Mutating a minibinder against a putative pterin-4-alpha-carbinolamine dehydratase

The target is a putative pterin-4-alpha-carbinolamine dehydratase from Psychroserpens.

Target sequence: MGLLTDENIEKRLLRFPDWEHRNNTLYAEFEFDNFKDCFSAMSRIAFECEAQGHHPDWTNVYNMLKISLSTHDENGVTEKDFKLADAIEAIVEVEE

Starting binder: QEEELSAEQLKALEPVLFPNGKIQFDKEALKKAIDTPEFQEMLKEIFGEKEGKVVHAILKAYVQ

Computed backbone of the complex, before any changes:
């Protein structure tokens, strides 16, 4: 797996409307009804991160979850980041 | 055997949820929610009855 070009990233993001390419990461923000729902989503995402062996940079403030995905070894965005984004989307869709 | 694997899985989640041993959640929000029935029920739903209690204990220790 190697770095994706900006062109490839933008093409793939067409299927990820809640995500954007910013600062060499895939970035999204998710707002939940309350902290419990945000925590629930983060917990389910954590299971998936362990299964994939790939982890986000994220921040939670009350009901808000901010997620940045990148592959640090490659210093940019790779297929691993999109694979994880796809799983995150599925989890957040159920929790929101 | 599944119970043992679940405990190992819970241990494996610690670095994701608590990178560098520090909580990534809004700690004050967690302190307020941790003992509510709704939060505890949510943990059981996500992790199962036994594992949810373990996660609850870990989180309680972390927010202390």
């Amino acid at each position: 797996m190697g770095l994706l070009t900006d062109e490839n990233i933008e093409k793939r993001l067409l299927r990820f409307p809640d995500w954007e390419h910013r600062n060499n990461t895939l970035y999204a923000e998710f707002e939940f009804d309350n902290f419990k729902d945000c925590f629930s989503a983060m917990s389910r995402i954590a299971f998936e991160c362990e299964a994939q062996g790939h982890h986000p940079d994220w921040t939670n403030v009350y009901n808000m979850l901010k997620i940045s995905l990148s592959t640090h070894d490659e210093n940019g965005v790779t297929e691993k980041d999109f694979k994880l984004a796809d799983a995150i989307e599925a989890i957040v869709e159920v929790e929101e | 055997q599944e119970e043992e694997l679940s405990a190992e899985q819970l241990k494996a989640l610690e670095p994701v949820l608590f990178p560098n041993g520090k909580i990534q959640f809004d700690k004050e929000a967690l302190k307020k929610a941790i003992d509510t029935p709704e939060f505890q029920e949510m943990l059981k739903e996500i992790f199962g009855e036994k594992e949810g209690k373990v996660v609850h204990a870990i989180l309680k220790a972390y927010v202390q």

Every structure here is predicted, and every verdict on binding is computed from those structures rather than measured.

Q: Is predicted binding lost when the starting binder receives L30→A/F39→Y/L59→R?

A: Yes, it declines sharply, and the starting design remains the incumbent. Binder L30 rests on target F35, binder F39 on target F35, K36 and F39, and binder L59 on target F39. The variant cannot be placed reliably. Removing bulk while adding a hydroxyl and a charge probably spoils this largely aromatic patch, though no single mutation can be blamed.

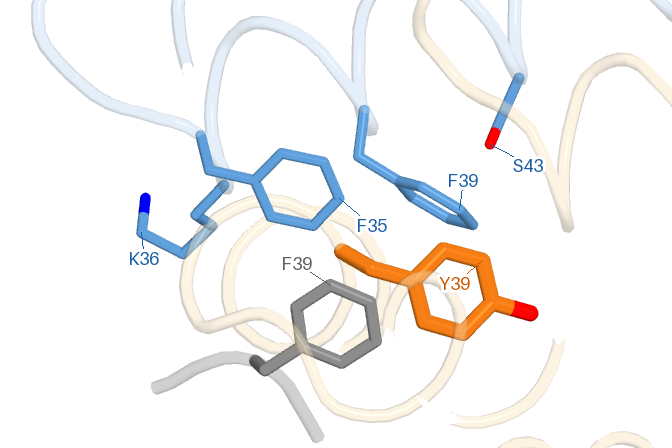
Binder F39→Y, laid onto the earlier pose, with the old side chain gray, the new one orange, and target F35, K36, F39 and S43 blue. Only one of the repeated predictions is pictured each time, with dashes for its possible hydrogen bonds; only those that persist from model to model count as bonds in the text.

Q: Is the A29→L variant a stronger binder than the incumbent?

A: No, it is predicted to be far weaker. A29, in the binder's second helix, lies against target F35 and Y62, and with leucine no convincing complex forms. There may be room beside those rings for little more than a methyl group.

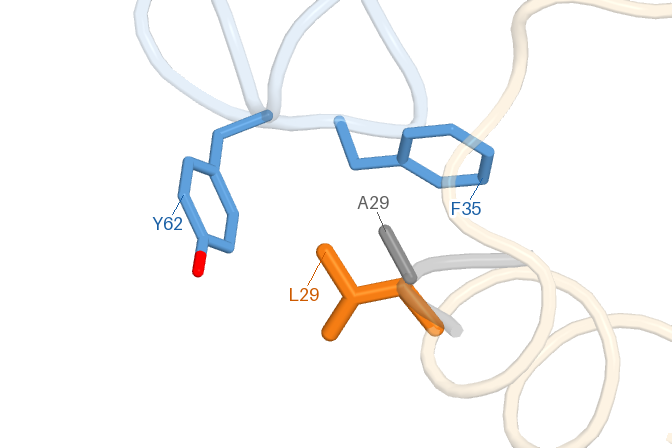
Binder A29→L beside target F35 and Y62.

Q: Would you expect I46→V to help this binder engage the target?

A: Yes, the prediction is that it helps, and this variant becomes the incumbent. In the binder's third helix, isoleucine touches target S40 and S43, whereas valine touches target S40 and R44. Valine keeps the branched shape with one carbon fewer, which may fit more easily against the target helix.

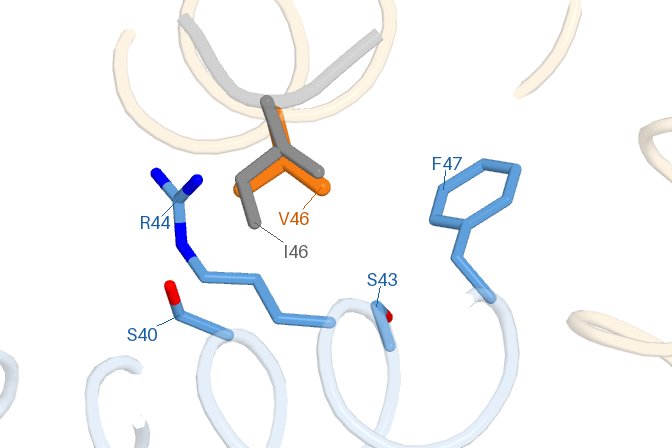
Binder I46→V with target S40, S43, R44 and F47.

Q: With V46 carried forward, is binding lost with A12→E/A29→G/F39→V?

A: Yes, modelled binding falls steeply, leaving no dependable pose. Binder A12 has no steady target contact, but binder A29 and F39 both meet target F35. Shrinking them plausibly uncovers that ring, and glycine may also loosen the second helix.

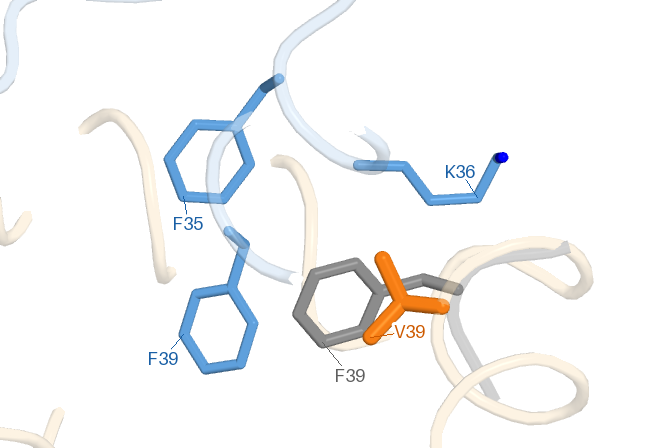
Binder F39→V, overlaid on the earlier pose, with target F35, K36 and F39.

Q: Does D26→M make a stronger binder than the incumbent?

A: No, computed binding is much weaker. Binder D26 sits in a loop against target N60 and V61, hydrogen bonding to target N60 through its backbone and also to the backbone of target Y62. The variant has no clear placement, perhaps because methionine cannot replace the carboxylate as a hydrogen bond acceptor.

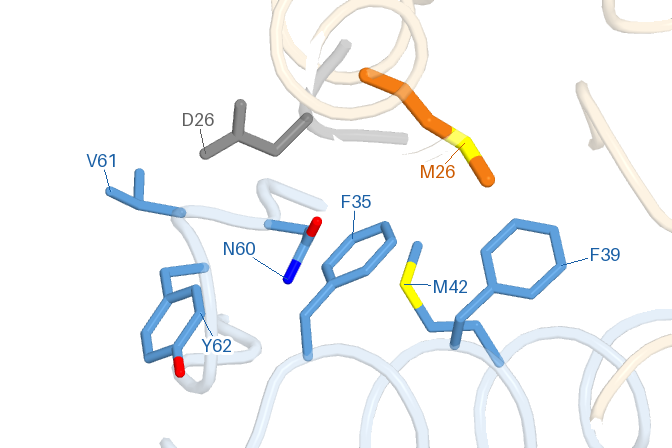
Binder D26→M near target N60, V61 and Y62.

Q: Should Q24→K/D26→S/A61→E help the binder engage?

A: No, it is expected to hinder engagement severely. Binder Q24 only grazes target M42, W58 and N60, and binder A61 makes no lasting contact. Suspicion for the unresolved pose therefore falls on losing D26, whose reach and charge serine lacks, though this round does not isolate it.

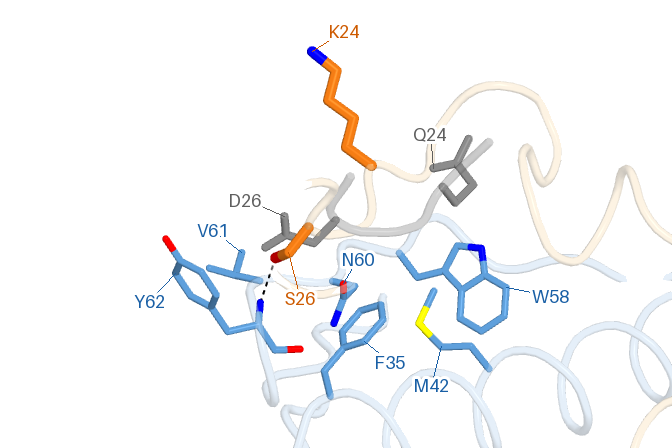
Binder D26→S and Q24→K with target M42, W58, N60, V61 and Y62.

Q: Is binding lost with F25→V?

A: No, predicted binding is roughly preserved, and the incumbent stays. In this binder loop, phenylalanine contacts target F39 and M42, while valine contacts target F35 and F39. Elsewhere, binder V16 loses target F47 and binder L43 loses target F39. A ring seems dispensable at position 25.

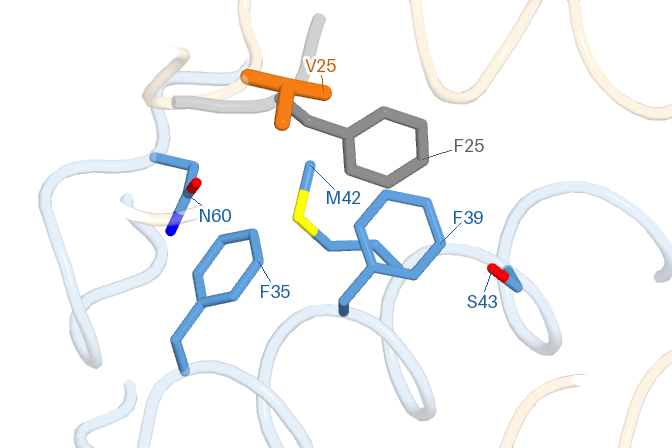
Binder F25→V among target F35, F39, M42, S43 and N60.

Q: Is the E38→P/F39→K/L59→M variant stronger than the incumbent?

A: No, it is modelled as far weaker, with no trustworthy pose. In the incumbent, binder E38 leans on target K36, and binder F39 and L59 meet target F39. The new lysine would bring a positive charge near target K36, and proline may distort the third helix.

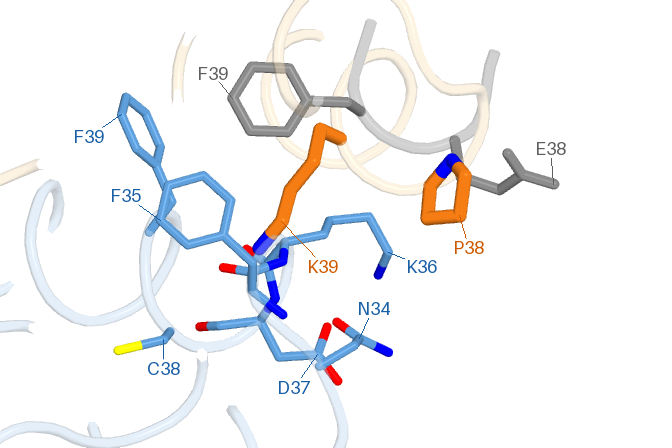
Binder F39→K and E38→P, set on the earlier pose, with target F35, K36 and F39.

Q: Would you expect A29→V to improve engagement?

A: No, it is predicted to hinder it greatly. Alanine's fit against target F35 and Y62 gives way to an uncertain pose. Valine is smaller than leucine yet also fails, which suggests a tight space, and its lower helix propensity may add to the cost.

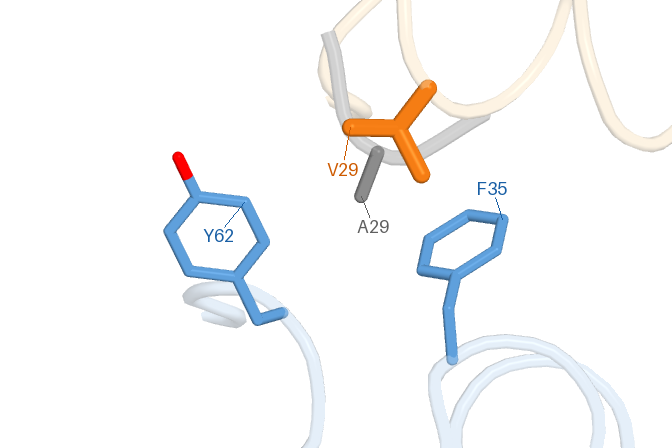
Binder A29→V next to target F35 and Y62.

Q: Does binding suffer with A12→L/M42→K/F47→D?

A: Yes, computed binding drops heavily, and no settled complex emerges. Binder M42 spans target K36, F39 and S40, binder F47 meets target S43 and F47, and binder A12 has no regular partner. Putting charges at two hydrophobic contact positions is the likely problem.

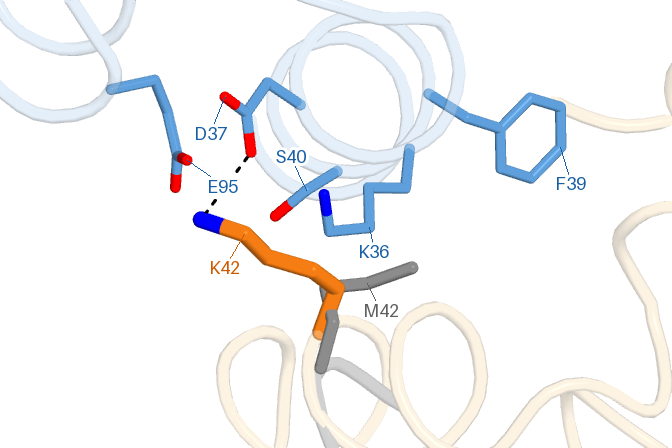
Binder M42→K near target K36, D37, F39 and S40.

Q: Does Q24→K/F47→M/L59→V bind more strongly than the incumbent?

A: No, far more weakly in the prediction, which cannot position it reliably. Binder Q24 is a marginal contact, but binder F47 and L59 touch target F47 and F39 respectively. Their replacements remain hydrophobic, so shape and reach may matter, although the lysine could also contribute.

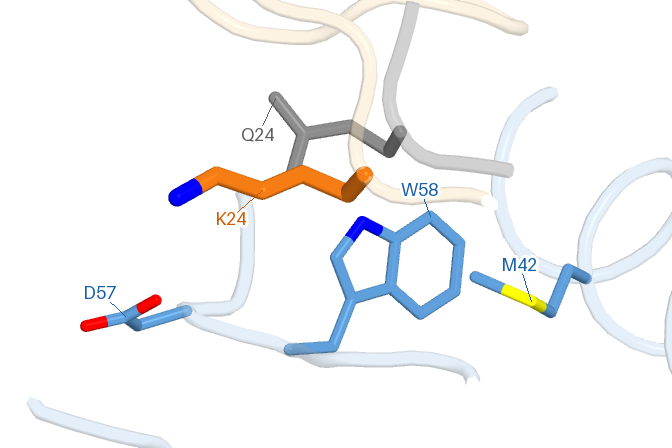
Binder Q24→K with target M42, D57 and W58.

Q: Would L30→K/M42→L/F47→L help the binder engage?

A: No, expected engagement is much poorer, with no definite pose. Lysine puts a charge where binder L30 covers target F35. The leucines may also fail to copy binder M42's flexible reach across target K36, F39 and S40, or binder F47's contact with target F47.

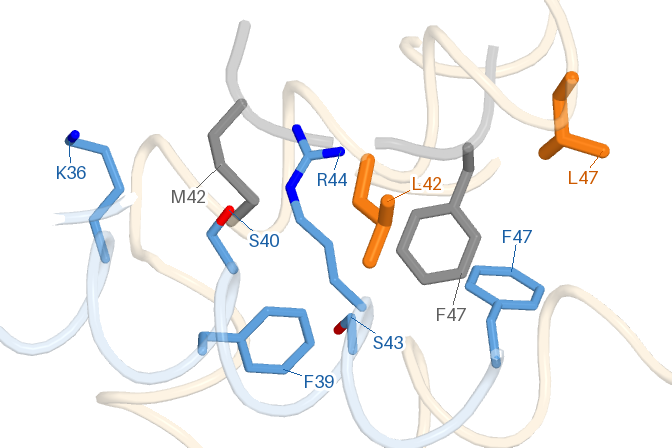
Binder M42→L and F47→L, laid over the earlier pose, with target K36, F39, S40, S43 and F47.

Q: Is binding lost with F39→L?

A: Yes, predicted binding declines drastically. This round isolates the binder ring that lies against target F35, K36 and F39, and without it no credible complex appears. Hydrophobicity alone seems insufficient, and the broad, flat face of phenylalanine is probably what fits.

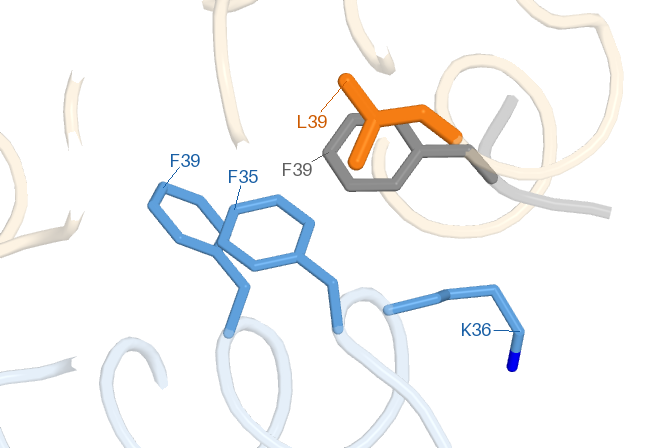
Binder F39→L with target F35, K36 and F39.

Q: Is A29→L/V46→I/F47→L a stronger binder than the incumbent?

A: No, it is computed to be far weaker, and its placement is uncertain. A29→L, beside target F35 and Y62, is already damaging alone in the starting design and may suffice here. V46→I undoes the earlier gain near target S40 and R44, and the effect of F47→L cannot be separated.

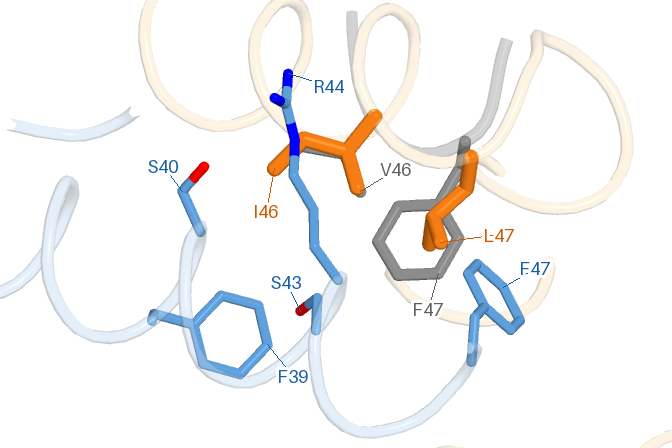
Binder V46→I and F47→L with target S40, S43, R44 and F47.

Q: Would you expect D26→L to aid engagement?

A: No, modelled engagement is far worse, with no reliable arrangement. Leucine resembles aspartate in outline, but its side chain cannot hydrogen bond to the backbone of target Y62. As with methionine, the missing polar group is the likely cause.

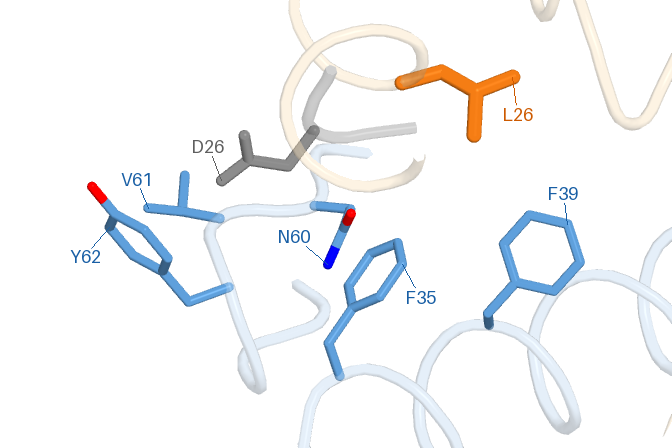
Binder D26→L, superimposed on the earlier pose, near target N60, V61 and Y62.

Q: Is binding lost with V16→I/F25→L/V55→A?

A: No, predicted binding gains greatly, and this variant becomes the incumbent. Binder I16, in the first helix, keeps valine's contacts with target S43, A46 and F47. Binder L25 retains target F39 and M42 and adds N60, while binder position 55 has no steady contact before or after.

Nearby, binder K22 now lies against target D57, and binder K22 and Q24 form backbone hydrogen bonds with the backbone of target W58. Repacking may let the binder's strand settle along the target's strand, but no one mutation can take the credit.

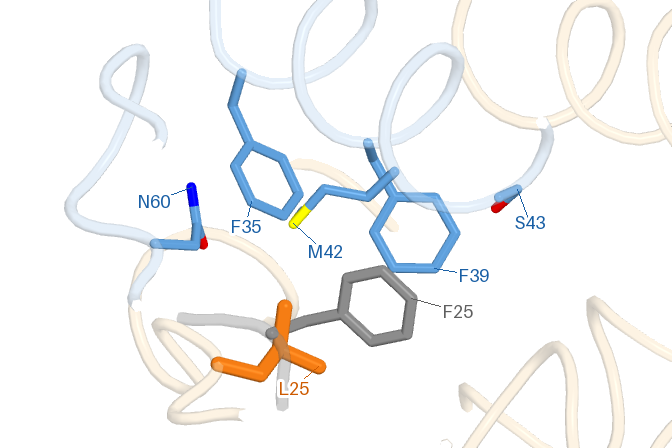
Binder F25→L among target F35, F39, M42, S43 and N60.

The best design overall carries V16→I/F25→L/I46→V/V55→A and is predicted to bind far better than the start, with a confidently modelled interface.

Final binder: QEEELSAEQLKALEPILFPNGKIQLDKEALKKAIDTPEFQEMLKEVFGEKEGKVAHAILKAYVQ

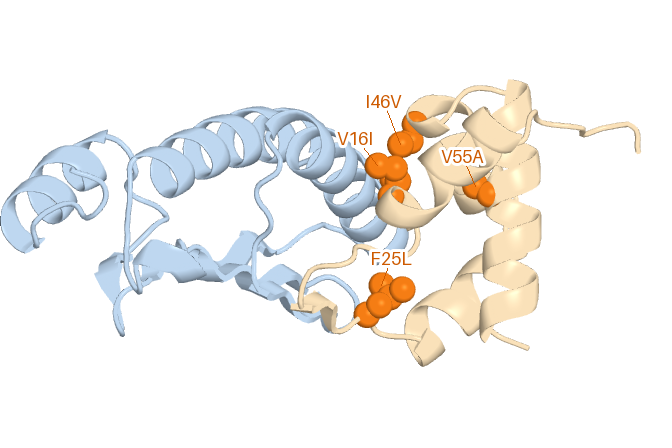
The final complex, with the target pale blue, the binder pale orange, and side chains that differ from the start as orange spheres.

The predictions favor close hydrophobic cover of target F35 and F39. On the binder, that means phenylalanine at 39 and a small alanine at 29, supported by L30, A33, M42, L43 and L59. Further along the target helix, they favor valine over isoleucine at binder 46, with binder I16 and F47 meeting target F47, although those two positions are changed only alongside others.

At the target's strand, they favor backbone pairing of binder K22, Q24 and D26 with target W58 and N60, aspartate at binder 26 to reach the backbone of target Y62, and a hydrophobic side chain at binder 25, leucine in the best design. They argue against enlarging binder A29, making D26 hydrophobic or removing the ring of binder F39. Less directly, the combined mutations also warn against placing charges in the hydrophobic face.